# Fitting an antibody to an acidic surface of CutA

A site rich in carboxylates poses a chemical problem: a binder that covers them must compensate for the water it displaces, while also fitting the aromatic rings among them. Here the site belongs to the divalent-cation tolerance protein CutA from Actinomycetes, and the binder is an antibody Fv. However plausible they seem, all structures and binding effects below are computed, not measured.

Target sequence: MTAENVVVTTTTDSEDAARSLAAGAIEARLGACAQVLGPVTSVYRWEGAVQTEPEWRVEIKTTARRSEELTAHLLEHHTYDTPEVITTPITGGSPAYLSWLAEETR

Starting design: VH: EVQLQQSGAELVRPGALVKLSCKASGFHLDQHRFHWVKQRPEQGLEWIGWINAGYGFIIYDPRFRGKASITADTSSNTAYLQLSSLTSEDAAVYYCATKGGIGPGHFFYWGQGTTLTVSA VL: DIQMTQSPSSLFASLGGKVTITCKASQDNPNIYAWFQHKPGKGPRLLIHYATKRAPGIPSRFSGSGSGRDYSFSISNLEPEDIATYYCLQKKKPVTFGGGTKLEIK

Here is the predicted structure of the unmutated complex.
Amino acid sequence: MTAENVVVTTTTDSEDAARSLAAGAIEARLGACAQVLGPVTSVYRWEGAVQTEPEWRVEIKTTARRSEELTAHLLEHHTYDTPEVITTPITGGSPAYLSWLAEETR
Amino acid sequence: EVQLQQSGAELVRPGALVKLSCKASGFHLDQHRFHWVKQRPEQGLEWIGWINAGYGFIIYDPRFRGKASITADTSSNTAYLQLSSLTSEDAAVYYCATKGGIGPGHFFYWGQGTTLTVSA
Amino acid sequence: DIQMTQSPSSLFASLGGKVTITCKASQDNPNIYAWFQHKPGKGPRLLIHYATKRAPGIPSRFSGSGSGRDYSFSISNLEPEDIATYYCLQKKKPVTFGGGTKLEIK
Repeated sequence: MTAENVVVTTTTDSEDAARSLAAGAIEARLGACAQVLGPVTSVYRWEGAVQTEPEWRVEIKTTARRSEELTAHLLEHHTYDTPEVITTPITGGSPAYLSWLAEETR
Repeated sequence: EVQLQQSGAELVRPGALVKLSCKASGFHLDQHRFHWVKQRPEQGLEWIGWINAGYGFIIYDPRFRGKASITADTSSNTAYLQLSSLTSEDAAVYYCATKGGIGPGHFFYWGQGTTLTVSA
Repeated sequence: DIQMTQSPSSLFASLGGKVTITCKASQDNPNIYAWFQHKPGKGPRLLIHYATKRAPGIPSRFSGSGSGRDYSFSISNLEPEDIATYYCLQKKKPVTFGGGTKLEIK
């Protein structure tokens, strides 16, 4: 991974669960800022049938250095047996914001 | 196809220790949470805890701390429930369960259950 | 911990009839509720998840409703195969089940 900053994204099946995951990540200083988005419509195949379910998306901005620990934290505190937790590089941003991001996830 | 095959019935003495197994096929147990559930005839179902062997996470219901120990062997794709200091209250059918896939949902796959009898 | 109070503990019903079982949670707990059927000698069978959605392969005579703390599960057009014990479950940490409802059909 060449990016210094990343977004770690997960989804869950309630707004309360999403808010709890977001708050926990920030409280543990594993992310600087988290956004809860939803409901979103998730479409996926399970047991041979296409499922359509509402979910809430959590996007957590953090440093690459903290992303593995953040992923483990989310997997520990998630309500799903096998949740989505994925990492996307931040390829740029305003310098003040990126500096703040680094400071908050030291 | 996901299948959960549990070990056979056990007859044990009070105070003893027993280790129950749940072998998964169609899934790698290190990628999913596997749950254990206790069922007593007049008491219904009680959740014991879960393990995710890939990340090393194990969570117990507080009522089972000190009684239950959940472990896994990823090479044999098998989860274990160990019960210690057995009493008549531990006599039950024990199930393993999992959703069997990625994303939202609840326990879709269940093992057949293991009957534990505790007698003097 | 969220406690689940399931009512009634047992029911007698007629073939072709309808029954309704309720669960009340001790706290508000958004839509992570499930209903299971359990028969002796077999593992439980998931019927309803997310309070209202049927699991794959479950006939439409099974239905669920509710929100907040109050959840209901109904079986219409009762068949002999419906003789079983039924449980509600919530999956917020820790997972808890209702006390069960034994259904007998005359």

Numbering runs sequentially along each chain. Each candidate is made from the current lead, initially the starting design.

## 1. Heavy-chain F57L+G101Q+G103A

Heavy-chain F57 rests on target A72, L75 and E76. G101 grazes target W46 and T82, and G103 shares a backbone hydrogen bond with T82. Checked in silico, the replacements look like a wash, and the lead stays.

The pose shifts. Q101 hydrogen-bonds to target D13 and D81, and A103 meets target Y44, but L57 loses target A72, and heavy-chain positions 32 and 103 lose their bonds to target T82. Gains and losses may cancel.

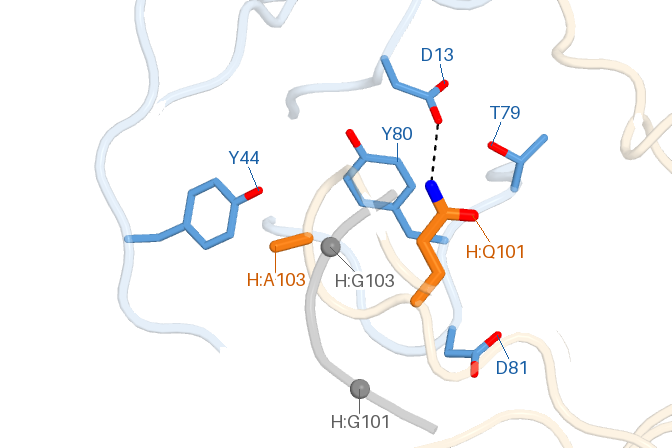
Heavy-chain G101Q+G103A near target D13, Y44 and D81, with the old binder laid onto the new pose (old side chains gray, new orange, target blue). Dashes in these pictures mark polar contacts in a single prediction; a bond that most other predictions lack is treated as absent in the text.

## 2. Heavy-chain R33L+F57W

Heavy-chain R33 hydrogen-bonds to the target backbone at L75, H78 and Y80, while F57 covers the adjoining helix. On a quick computational pass, the pair seems to hurt binding.

No reliable pose emerges. Leucine cannot supply arginine's side-chain hydrogen bonds, a plausible cost, although tryptophan may contribute.

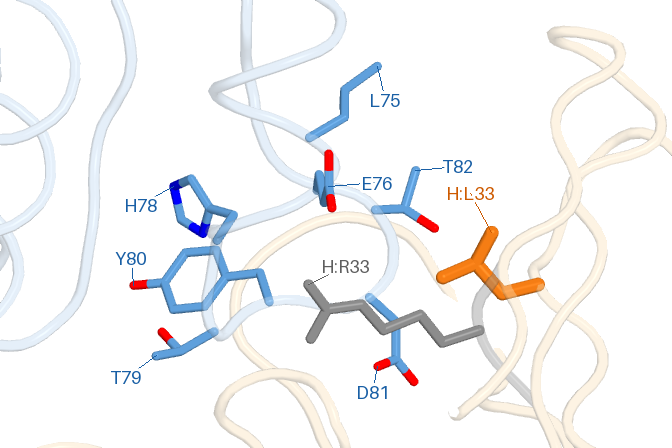
Heavy-chain R33L beside target L75, H78 and Y80.

## 3. Heavy-chain G101A+F107Y + light-chain K53S

Heavy-chain G101 and F107 only brush the target, the latter at D81, and light-chain K53 lies against target E53. Relative to the current lead, these replacements make the predicted interaction weaker.

The binder's placement is uncertain. Removing a positive charge beside a glutamate could matter, but that change is not isolated.

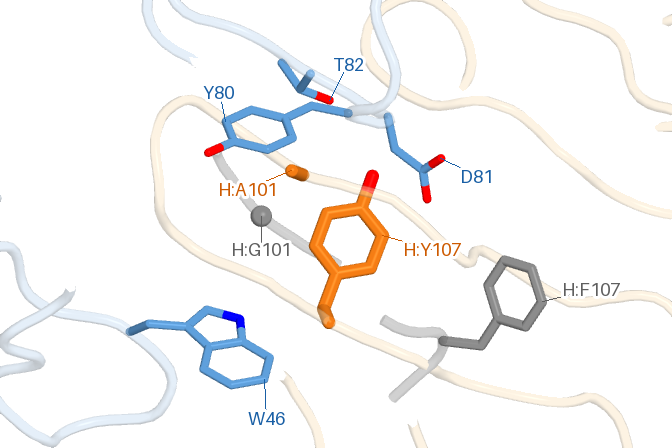
Heavy-chain G101A+F107Y, laid onto the earlier pose, near target W46, D81 and T82.

## 4. Heavy-chain K99I+P104Y

Heavy-chain K99 contacts target W46 and D81, and P104 nestles against target Y44, E55 and Y80. In the model, this pair likely disfavors complex formation.

Without a dependable structure, neither replacement can be singled out.

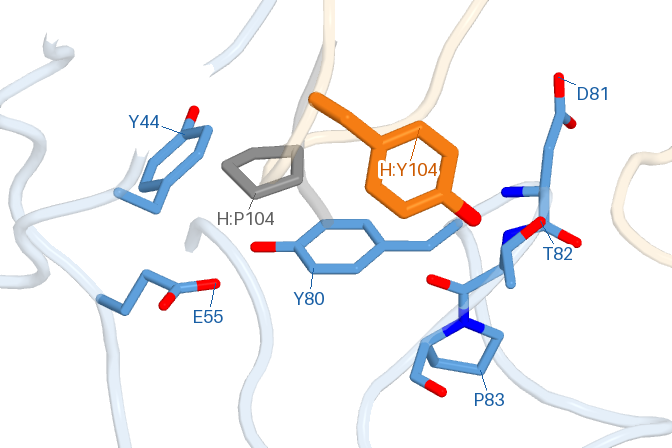
Heavy-chain P104Y, laid onto the earlier pose, near target Y44, E55 and Y80.

## 5. Heavy-chain G101V+G103Y + light-chain P56A

Both heavy-chain glycines adjoin target T82, while light-chain P56 rests on target W46 and E47. Checked in silico, the candidate looks like a downgrade.

Its geometry is unresolved. Valine and tyrosine may crowd CDR-H3, the third heavy-chain binding loop.

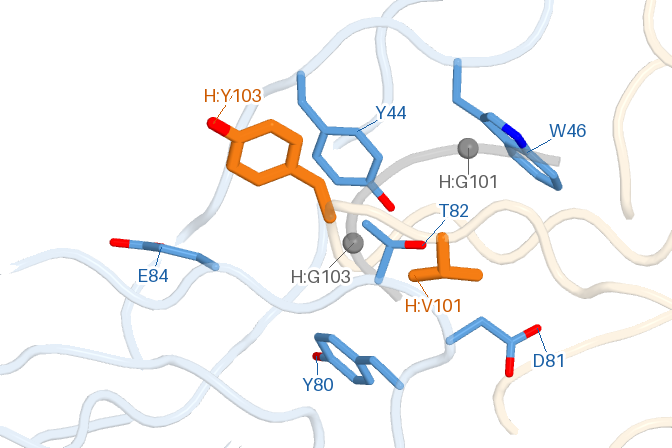
Heavy-chain G101V+G103Y, laid onto the earlier pose, near target Y44, W46 and T82.

## 6. Heavy-chain G101W+P104W

Tryptophans replace heavy-chain G101, near target W46, and P104, against target Y44, E55 and Y80. A quick calculation suggests that they hurt binding.

No convincing pose results. Together with candidate 4, this hints that aromatic rings suit position 104 poorly.

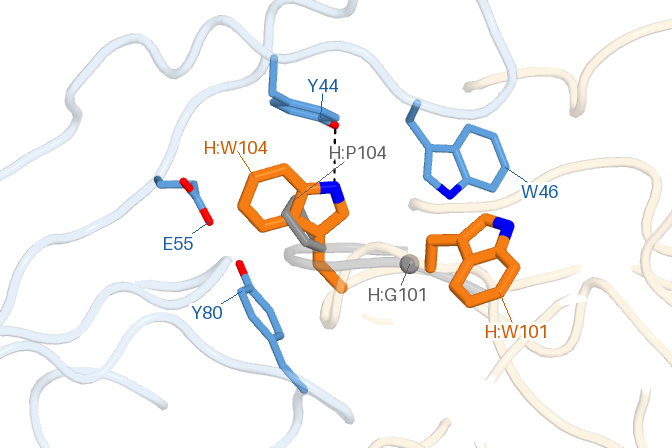
Heavy-chain G101W+P104W beside target Y44, W46, E55 and Y80.

## 7. Heavy-chain F57T+K99N

Shorter polar residues replace heavy-chain F57, on the target helix, and K99, against target W46 and D81. Compared with the current lead, the modelled interaction is weaker.

Reduced nonpolar contact is a possible cause, but no trustworthy structure is available to support it.

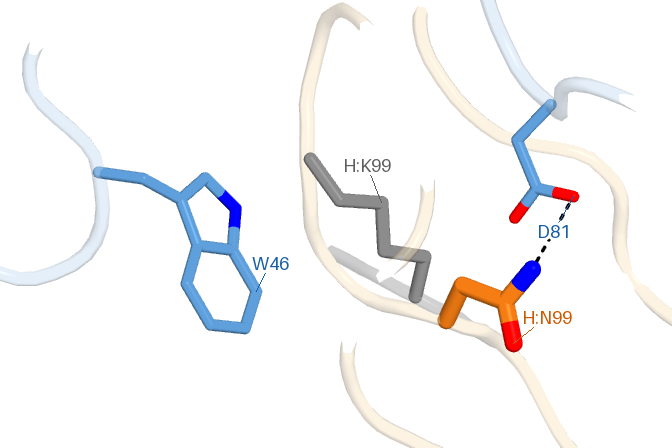
Heavy-chain K99N beside target W46 and D81.

## 8. Heavy-chain H106L + light-chain P30S

Heavy-chain H106 has no persistent target contact, and light-chain P30 leans on target S14 and D16. The pair is predicted to favor complex formation and becomes the current lead.

L106 also lacks a steady partner, and S30 merely skims the same target residues. The contacts do not explain the gain.

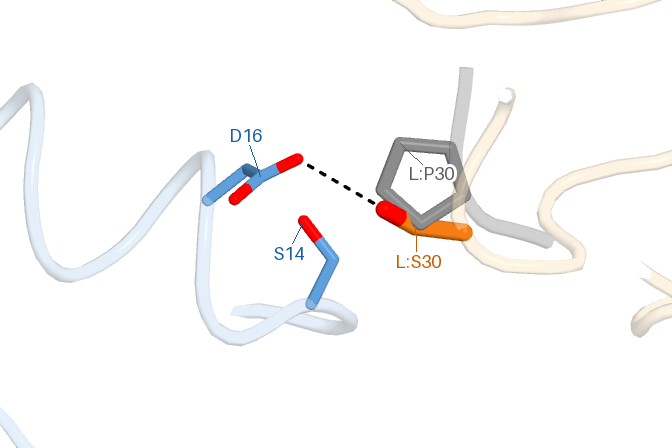
Light-chain P30S beside target S14 and D16.

## 9. Heavy-chain K99I+P104R+G105N

Heavy-chain K99 touches target W46 and D81, P104 touches target Y44, E55 and Y80, and G105 has no steady partner. Checked in silico, the set looks like an upgrade and is carried forward.

R104 forms a salt bridge with target E53 and hydrogen-bonds to the backbone of target P54. N105 bonds to target Y44 and lies against W46. I99 scarcely reaches target D81, which now pairs with light-chain K91. Better charge pairing plausibly helps. Since K99I also appears in candidate 4, its companions or background evidently matter.

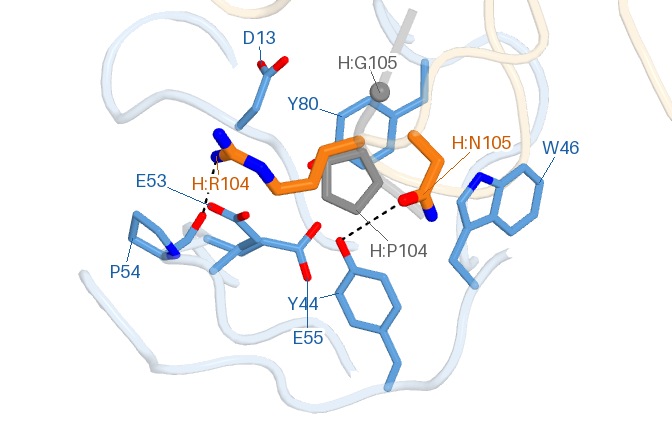
Heavy-chain P104R+G105N among target Y44, W46, E53 and P54.

## 10. Heavy-chain F57L+G101Q+G103A

The replacements of candidate 1 return. Heavy-chain F57 still covers target A72, L75 and E76, and both glycines now share backbone hydrogen bonds with target T82. On a computational pass, the set seems to help binding greatly, and it becomes the current lead.

The pose shifts, with L57 retaining target L75 and E76. Q101 again bonds to target D13 and D81, while A103 now meets target Y80 as well as Y44. Heavy-chain R33, N52 and Y55 gain hydrogen bonds to target D81, although heavy-chain H35 loses its own. The previously remodelled CDR-H3 may allow a better fit, which illustrates how the value of a replacement depends on its neighbors.

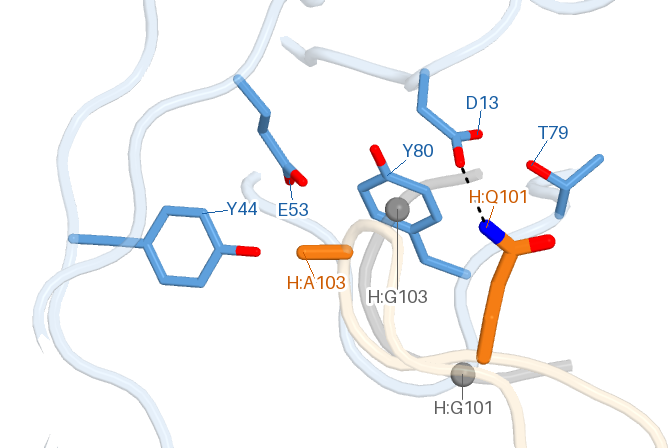
Heavy-chain G101Q+G103A near target D13, Y44 and Y80, with the old binder laid onto the new pose.

## 11. Heavy-chain I59F+Q101K+A103H

Heavy-chain I59 touches target E76, Q101 bonds to target D13 and D81, and A103 abuts target Y44 and Y80. Relative to the current lead, the predicted interaction becomes far weaker.

K101 forms a salt bridge with target D13, and H103 bonds to target E55. However, F59 loses contact, and heavy-chain N52 and Y55 release the backbone of target D81. A new charge pair apparently cannot repay these losses.

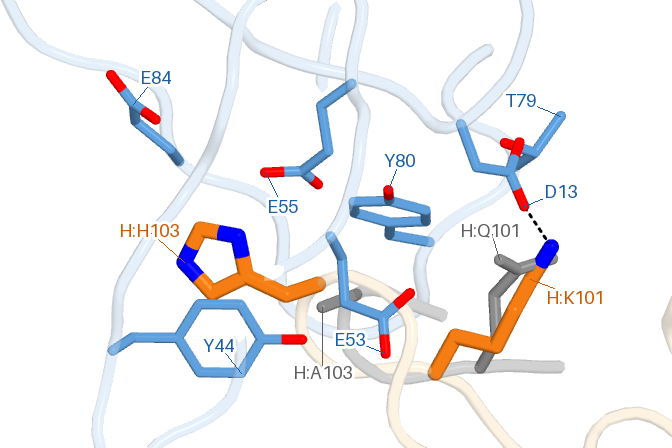
Heavy-chain Q101K+A103H near target D13, Y44, E55 and Y80.

## 12. Heavy-chain Q31N + light-chain V95W

The backbone of heavy-chain Q31 bonds to target T82, while light-chain V95 makes no lasting contact. By calculation, the pair likely disfavors complex formation.

N31 keeps the bond, and W95 finds no partner. Light-chain K93 gains a salt bridge to target E76, but heavy-chain Y55, A103 and F107 lose interactions with target D81, Y80 and W46, respectively. The cost seems indirect.

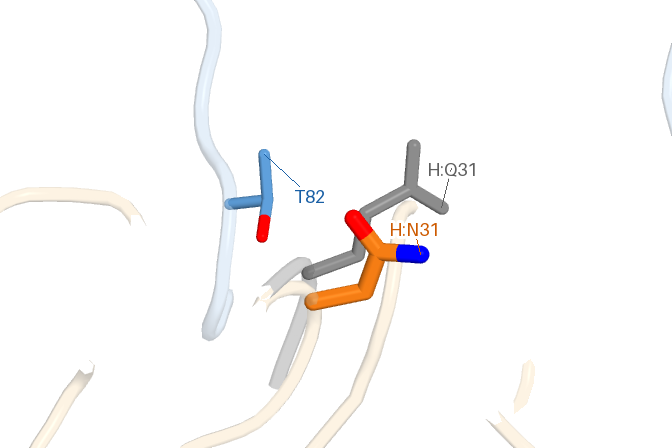
Heavy-chain Q31N beside target T82.

## 13. Heavy-chain G100H+Q101D+A103P

Heavy-chain G100 grazes target D81, Q101 links target D13 and D81, and A103 meets target Y44 and Y80. Checked in silico, this looks like a large downgrade.

H100 engages target Y80 and D81, but D101 disengages, P103 only brushes target D13, and heavy-chain R104 loses its salt bridge. The acidic surface may repel aspartate, and proline may distort the loop.

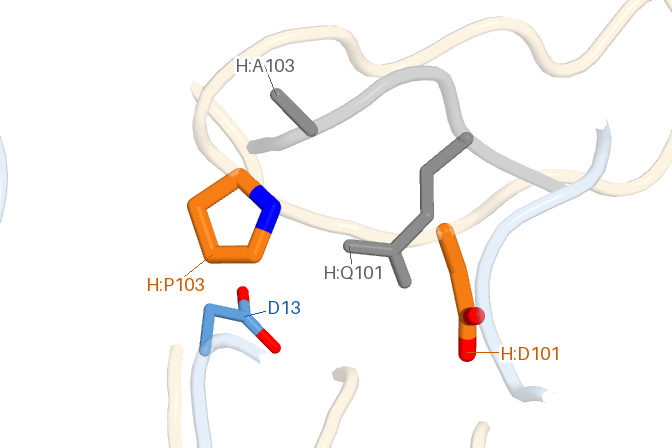
Heavy-chain Q101D+A103P near target D13, with the old binder laid onto the new pose.

## 14. Heavy-chain H32N + light-chain I32M

Heavy-chain H32 lightly touches target D81 and T82, and light-chain I32 sits against target A17 and T79. A quick prediction suggests that the pair hurts binding severely.

N32 still grazes target D81 and M32 keeps its partners, but heavy-chain A103 and F107 lose target Y80 and W46. These modest changes hardly explain so large a decline.

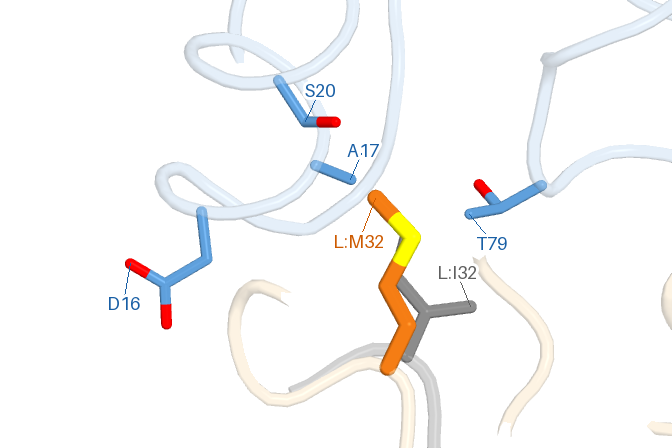
Light-chain I32M beside target A17 and T79.

## 15. Heavy-chain H28I+G100F

Heavy-chain H28 has no stable target contact, and G100 just reaches target D81. Against the current lead, the computed interaction is far weaker.

The pose is uncertain. Taken with candidate 13, the result suggests that position 100 needs glycine's small size or flexibility, though neither candidate isolates it.

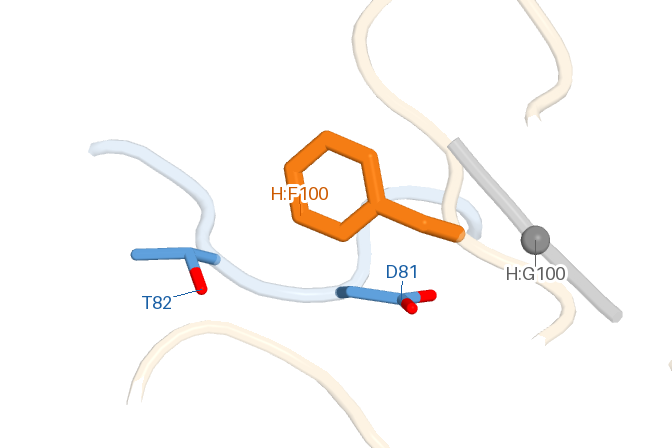
Heavy-chain G100F, laid onto the earlier pose, near target D81 and T82.

## 16. Heavy-chain R33P+F107I + light-chain I32V

Heavy-chain R33 bonds to the target backbone at L75, H78 and Y80, and F107 contacts target W46. Light-chain I32 touches target A17 and T79. The set is expected to disfavor complex formation strongly.

The pose shifts. I107 retains target W46, but V32 loses contact and P33 only rests on target D81. As in candidate 2, losing arginine's hydrogen bonds probably contributes.

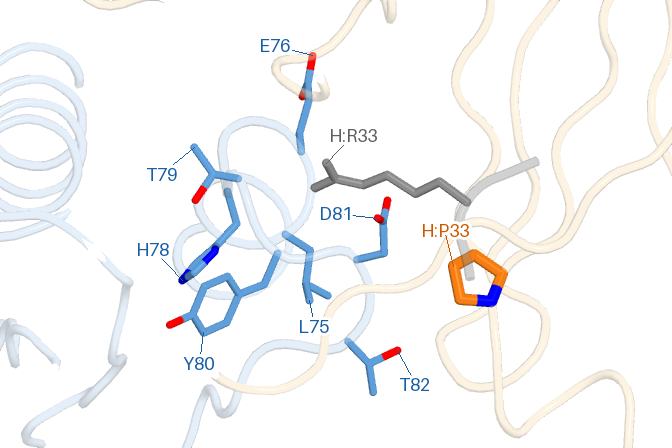
Heavy-chain R33P beside target L75, H78, Y80 and D81.

## What the target wants

Candidate 10 is the best overall, with a confidently modelled interface and far better predicted binding than the start. It carries heavy-chain F57L+K99I+G101Q+G103A+P104R+G105N+H106L and light-chain P30S.

Final design: VH: EVQLQQSGAELVRPGALVKLSCKASGFHLDQHRFHWVKQRPEQGLEWIGWINAGYGLIIYDPRFRGKASITADTSSNTAYLQLSSLTSEDAAVYYCATIGQIARNLFFYWGQGTTLTVSA VL: DIQMTQSPSSLFASLGGKVTITCKASQDNSNIYAWFQHKPGKGPRLLIHYATKRAPGIPSRFSGSGSGRDYSFSISNLEPEDIATYYCLQKKKPVTFGGGTKLEIK

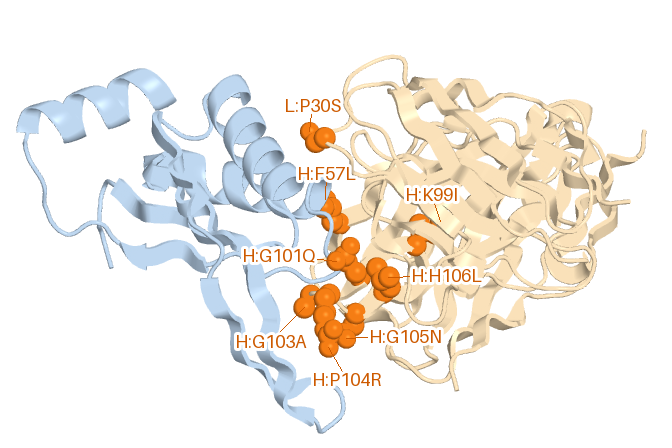
The final complex, with the target pale blue, the binder pale orange and side chains that differ from the start as orange spheres.

The predictions favor well-placed hydrogen-bond donors: heavy-chain R33 for the target backbone at L75, H78 and Y80, heavy-chain N52 and Y55 for that of D81, and heavy-chain Q101 and light-chain Y50 for target D13. Heavy-chain R104 supplies a positive charge opposite target E53.

Around these, they favor close packing. Aliphatic heavy-chain L57 and I59 cover the target helix, small heavy-chain A103 meets target Y44 and Y80, and heavy-chain I102, N105 and F107 lie against target W46. Light-chain I32 covers target A17 and T79.

They disfavor removing heavy-chain R33, enlarging G100 or A103, and placing a charge at heavy-chain position 101 or an aromatic ring at 104. Because every candidate combines replacements, these preferences are inferences, best applied to the loops as a whole.